# A nanobody against a siderophore-interacting protein

Our target was a siderophore-interacting protein from Pseudomonadota: MFAGDATALPGIQSIARRLPSGINAKAYVEVPSGDDRQPIDSPARLRVQWMNAQSEPGLTLCQSLLHRPLPTGPGYIWMAGESAAIKKLKLHYLQDRELPRHSVSAKGYWKAGESDHRDS

Our starting binder was this nanobody: QVQLQESGGGLVQAGGSLRLSCAASGNTSLFKNPGWYRQAPGKEREFVAAIYGTGKTDYADSVKGRFTISRDNAKNTVYLQMNSLKPEDTAVYYCASINYDYWGQGTQVTVSS

Predicted complex (target, then binder):
Amino acid sequence: MFAGDATALPGIQSIARRLPSGINAKAYVEVPSGDDRQPIDSPARLRVQWMNAQSEPGLTLCQSLLHRPLPTGPGYIWMAGESAAIKKLKLHYLQDRELPRHSVSAKGYWKAGESDHRDS
Amino acid sequence: QVQLQESGGGLVQAGGSLRLSCAASGNTSLFKNPGWYRQAPGKEREFVAAIYGTGKTDYADSVKGRFTISRDNAKNTVYLQMNSLKPEDTAVYYCASINYDYWGQGTQVTVSS
């Protein structure tokens, strides 16, 4: 599974291009508008759910995913985008759903309201 | 393979209460982080409540303060206590694991005005 905003699209495209054929994959991508949608090429059976951003970055992404059941069986979650939204999803998957650490990758690329996104 | 059986639905007047049960059988290790979802006619299935292995609970905003999720691990059963019911709560209620895409058959809850 992929999850992110427009800043995550290059990473999603790079990874999706290298997926094996014959697997199912899903991407949930929050973009400012339908004009920001881009094709994502993959050998896998990749389905993309495009979502329009609300005023708060990552809100639509979180609303779609925080309570969505995952497919049964082994899988991998790759997430990137606005730091607070991605952290919320990461903590939910690791702590609430208790998914294995090796099955979740989460990267904050930017932080809303700040030019410096790093917190220490 | 896990089997989920919902029960406790029915017809109730607004302001009334119902308690739903969901019994899990078979491979109950797949029944992690159980929750309740509901689907009204012509609408998408929506989240109602979940109870995590940590004991943390989560509720949809529309039911906070009225519904309480609980579980009995010895019985592999999860409960939804529904109080102060409104006509808007009318739906088929489904038990599921929030981790996995397994669903029960559902139980009908009808709240008359």

The site ran along target residues L66 to G73 and H92 to L99, part helix and part loop. Numbering is sequential along each chain, not by an antibody scheme. Every structure and binding effect here came from computed models, and nothing was measured. Each design was built on the best so far, which we'll call the incumbent.

## CDR2 and the acidic patch

The G53→R change seemed to help predicted binding, plainly. This CDR2 glycine had only grazed target E98, whereas arginine formed a salt bridge with it. Binder N33 lost a hydrogen bond to the backbone of target R97, but the new charge pair presumably outweighed that. This became the incumbent.

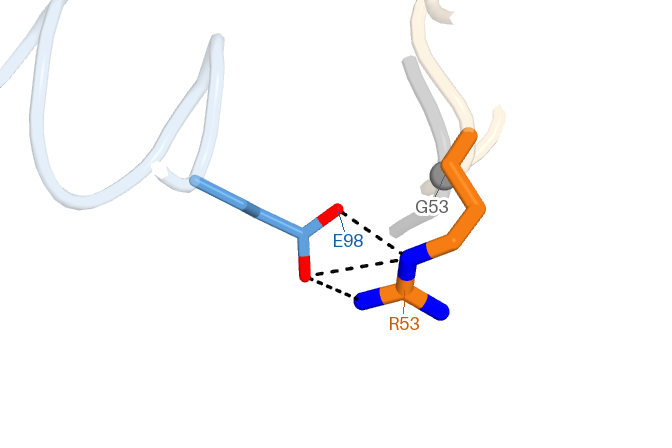
G53→R beside target E98, with the old side chain gray, the new one orange and target residues blue. In every panel, a dashed line is a polar contact in that particular model; a bond that most other predictions lack is treated as absent in the text.

Now consider K56→Y/S97→R. Predicted affinity fell sharply, and the model could not place the binder reliably. K56 had formed a salt bridge with target D96, while S97, in CDR3, had hardly reached target P69. Lost charge pairing or the added bulk of arginine could have been responsible.

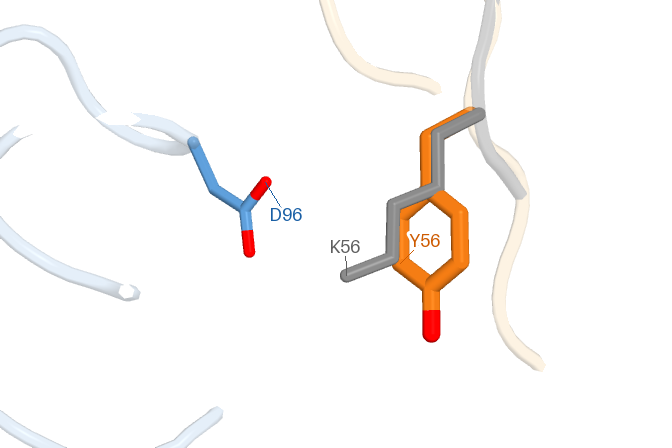
K56→Y near target D96, with the variant laid onto the earlier pose.

R53→P/S97→D, placed in the incumbent, shifted predicted binding plainly downward. Proline still lay against target E98 but could offer no salt bridge, and aspartate, like serine, only brushed target P69. Backbone contacts also rearranged. The missing positive charge was a likely cause, though the changes came together.

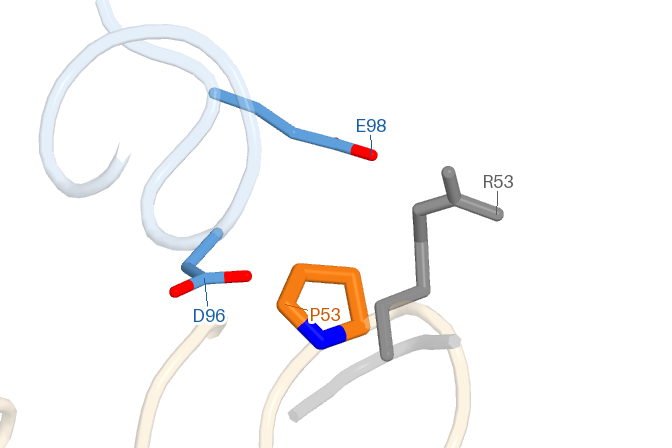
R53→P with target D96 and E98.

## CDR3 and the face around H92

A quick look at I98→Y/N99→V: it seemed to hurt predicted binding badly, leaving no dependable pose. Binder I98 had rested on target H67 and hydrogen-bonded through its backbone to target R97. Binder N99 had bonded to the backbones of target L70 and R97. Tyrosine may have been too large, and valine had no polar side chain to offer.

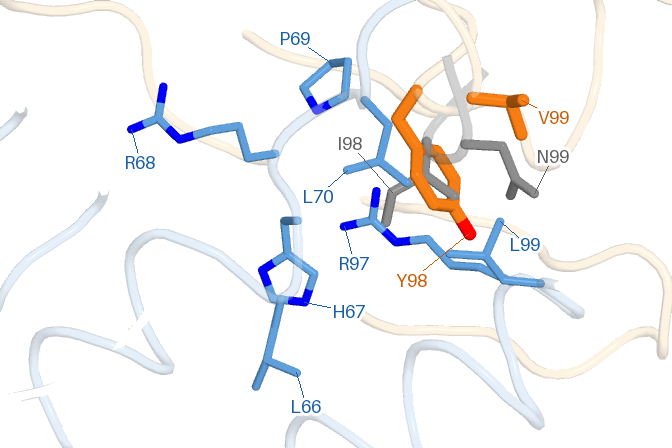
I98→Y/N99→V among target L66 to L70, R97 and L99.

We set I98→V/Y102→F against the incumbent, and its predicted binding was indistinguishable. Valine kept the backbone bond to target R97 and leaned on that residue instead of H67. Phenylalanine made less contact with target T72 than tyrosine had. These conservative changes were apparently tolerated, but were not kept.

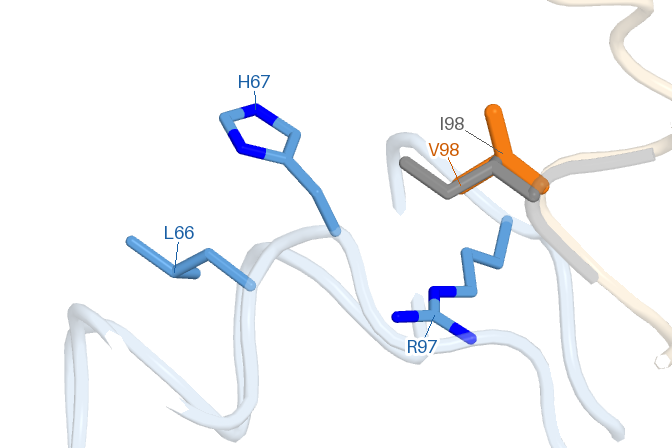
I98→V with target L66, H67 and R97.

The Y52→S change seemed to do great harm to predicted binding. This CDR2 tyrosine had lain across target H92 and D96, and with serine no convincing complex emerged. So small a side chain probably could not cover that helical surface.

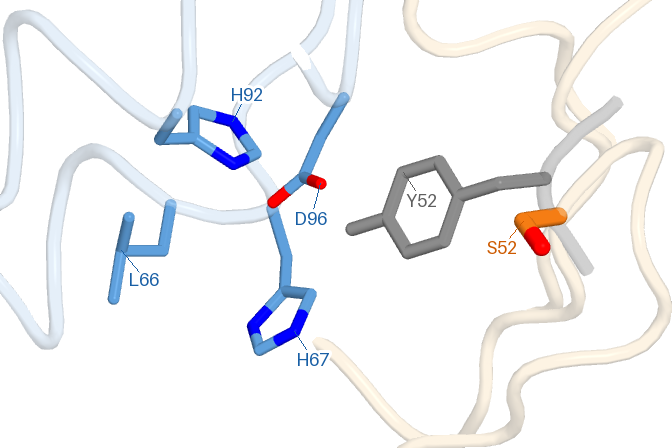
Y52→S facing target L66, H67, H92 and D96.

Consider Y52→R at the same position. Predicted affinity was greatly lowered, again without a trustworthy pose. You might expect arginine to suit target D96, but length and charge apparently could not replace tyrosine's broad, flat ring.

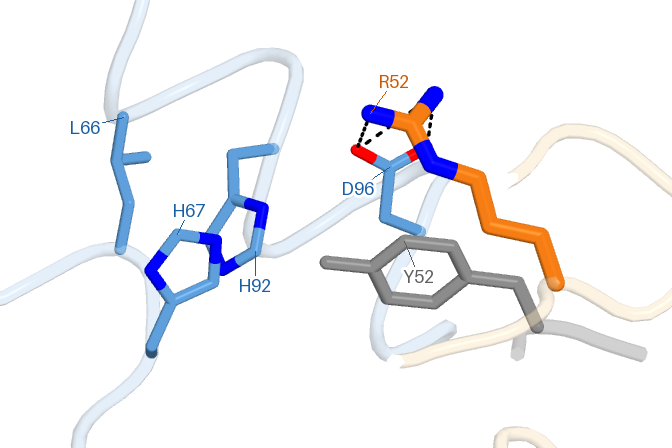
Y52→R facing target L66, H67, H92 and D96.

## Around E98, T72 and R97

Placed in the incumbent, T54→I/Y100→N gave a plainly favorable shift in predicted binding. In CDR2, threonine had made no consistent contact, while isoleucine settled against target E98. In CDR3, tyrosine's packing on target T72 gave way to hydrogen bonds from the backbone of N100.

Nearby, binder I98 took over from N99 the backbone bond to target L70, and binder N33 switched from the backbone of target D96 to that of R97. We could not divide the credit, and both changes went into the new incumbent.

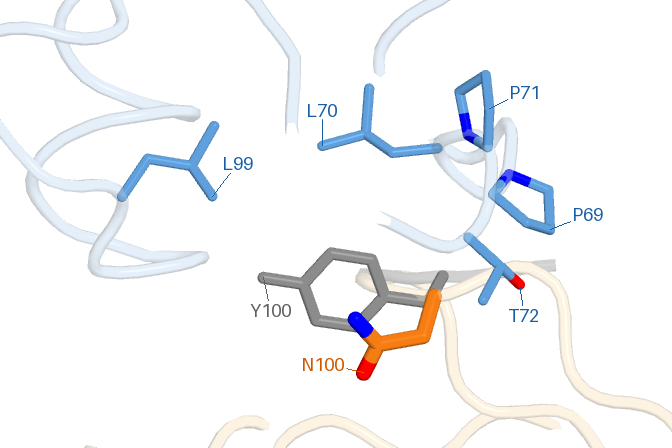
Y100→N beside target P69 to T72 and L99.

Briefly, N99→L: it looked very damaging to predicted binding, and the pose became uncertain. The binder's asparagine had packed against target R97 and hydrogen-bonded to its backbone. Leucine is similar in size but has no amide, which suggested that the polar group mattered.

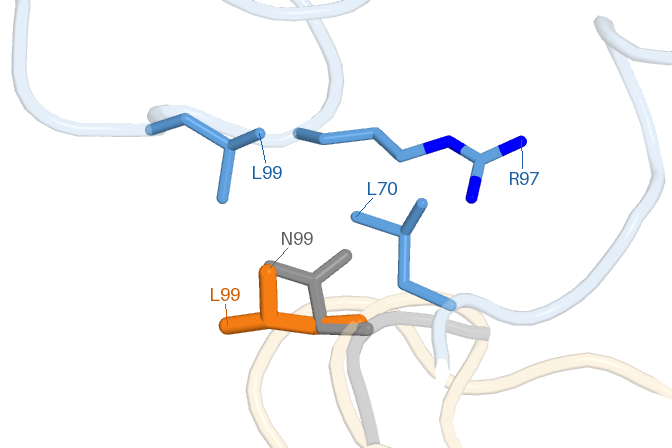
N99→L with target L70, R97 and L99.

Against the incumbent, Y52→H/K56→N came out far inferior in predicted binding, with no reliable placement. It shrank the ring that had covered target H92 and D96 and removed the charge that had paired with D96. Either loss might have sufficed.

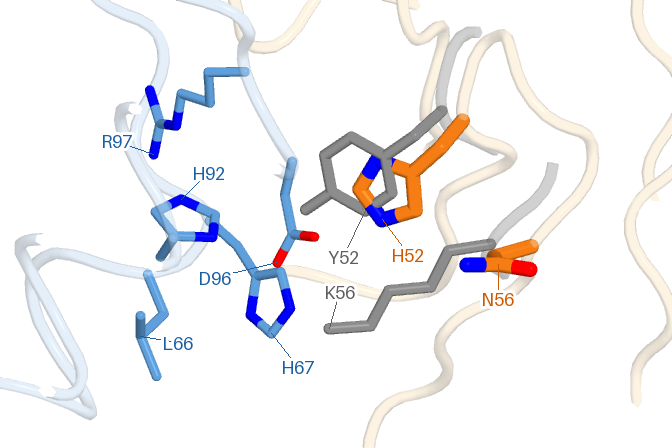
Y52→H/K56→N near target L66, H67, H92, D96 and R97.

The N99→A change seemed to hurt predicted binding severely, and the model found no firm pose. If leucine had merely fitted awkwardly, alanine might have relieved that. Both lacked the amide that bonded to target R97's backbone, so its loss was the simpler explanation.

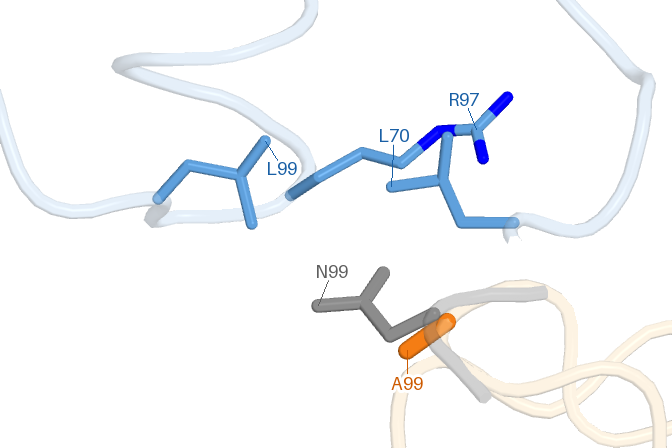
N99→A with target L70, R97 and L99.

Take I98→E. Predicted affinity dropped steeply, and the binder had no well-supported position. Isoleucine had packed on target R97 while its backbone bonded to L70 and R97. Despite the nearby arginine, a carboxylate was probably costly to bury where a hydrocarbon had sat.

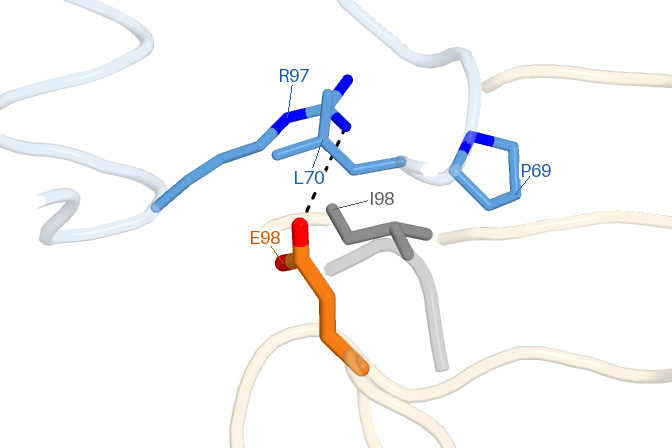
I98→E with target P69, L70 and R97.

## CDR1 and the length of CDR3

Y102→F, placed alone in the incumbent, left predicted binding about where it was. Either ring rested on target T72, so the hydroxyl appeared dispensable, although binder N33 lost its bond to target R97. The incumbent kept its tyrosine.

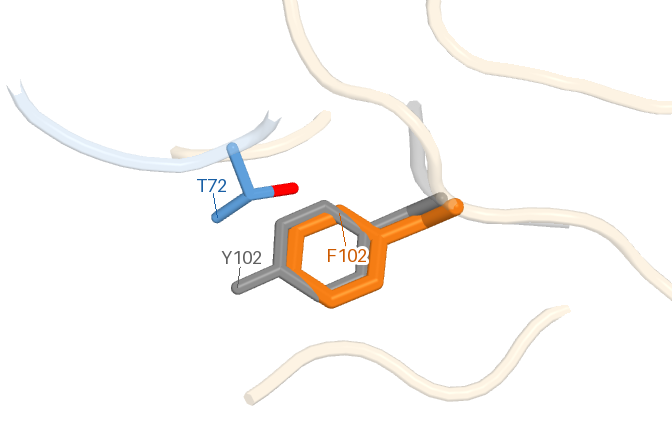
Y102→F beside target T72.

A quick pass on N33→D: it seemed to weaken predicted binding greatly. This CDR1 asparagine had hydrogen-bonded to the backbone of target R97, while aspartate scarcely met D96 or R97. Since that bond had come and gone without harm, the new negative charge beside target D96 was the likelier trouble.

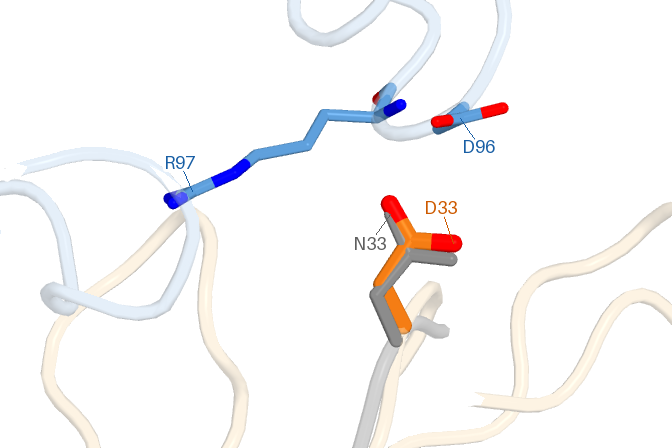
N33→D near target D96 and R97.

Set against the incumbent, N100→F was plainly inferior in predicted binding. Phenylalanine packed on target T72, as the original tyrosine had, and the backbone bonds to T72 disappeared. The bond to target L70 moved back from binder I98 to N99, and binder D101 lost contact with target P71. An aromatic ring here seemed to hold CDR3 in a less favorable arrangement.

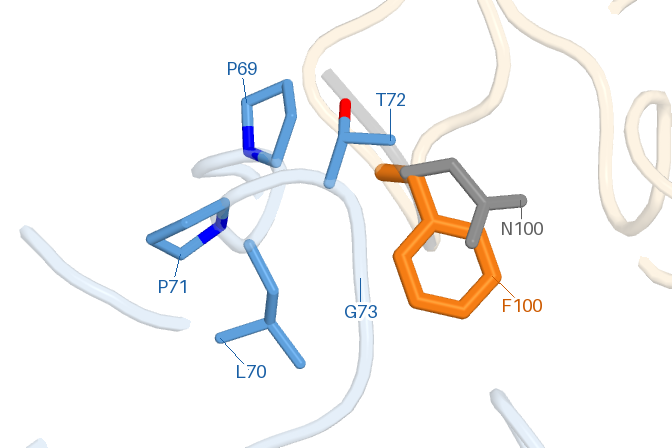
N100→F along target P69 to G73.

The I98→L change seemed to give predicted binding a clear lift. Leucine kept isoleucine's backbone bonds to target L70 and R97 and its packing on R97. The gain appeared further along, where binder D101 made new hydrogen bonds to target T72. Perhaps moving the side chain's branch outward let the loop settle closer. This became the incumbent.

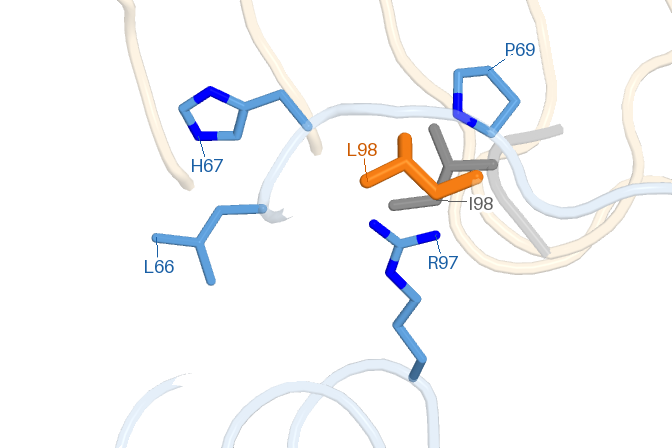
I98→L with target L66, H67, P69 and R97.

## The whole interface

The best design carried G53→R/T54→I/I98→L/Y100→N. Its predicted binding was far better than the starting design's, although the modelled interface was only moderately confident.

Here is its sequence: QVQLQESGGGLVQAGGSLRLSCAASGNTSLFKNPGWYRQAPGKEREFVAAIYRIGKTDYADSVKGRFTISRDNAKNTVYLQMNSLKPEDTAVYYCASLNNDYWGQGTQVTVSS

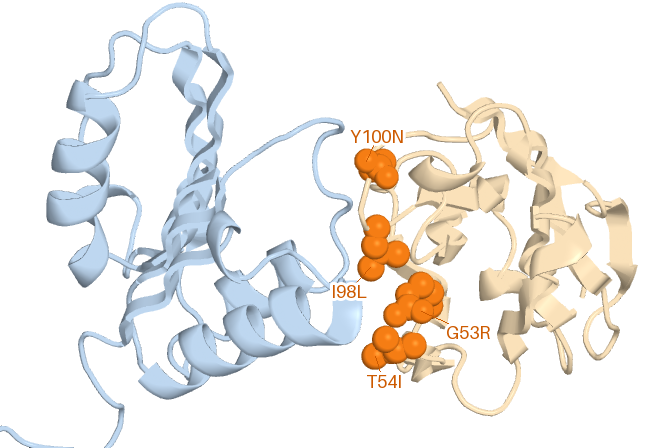
The final complex, with the target pale blue, the binder pale orange and side chains that differ from the start as orange spheres.

So what did this target want? At its acidic patch, the predictions favored positive charge: binder R53 against target E98 and, less directly tested, K56 against D96. Binder K32 and I54 also met E98, though neither was tested alone. Across target H92 and D96, they favored tyrosine at binder position 52.

Along target L70 to T72 and R97, they favored a CDR3 able to make backbone hydrogen bonds, with leucine at 98, asparagine at 99 and 100, D101 reaching T72, and either tyrosine or phenylalanine at 102. Binder Y37, F47, D58 and W103 supported target H67 and P69 but were never varied.

The predictions argued against acids at binder positions 33 and 98, an aromatic ring at 100, and giving up either the tyrosine at 52 or the amide at 99.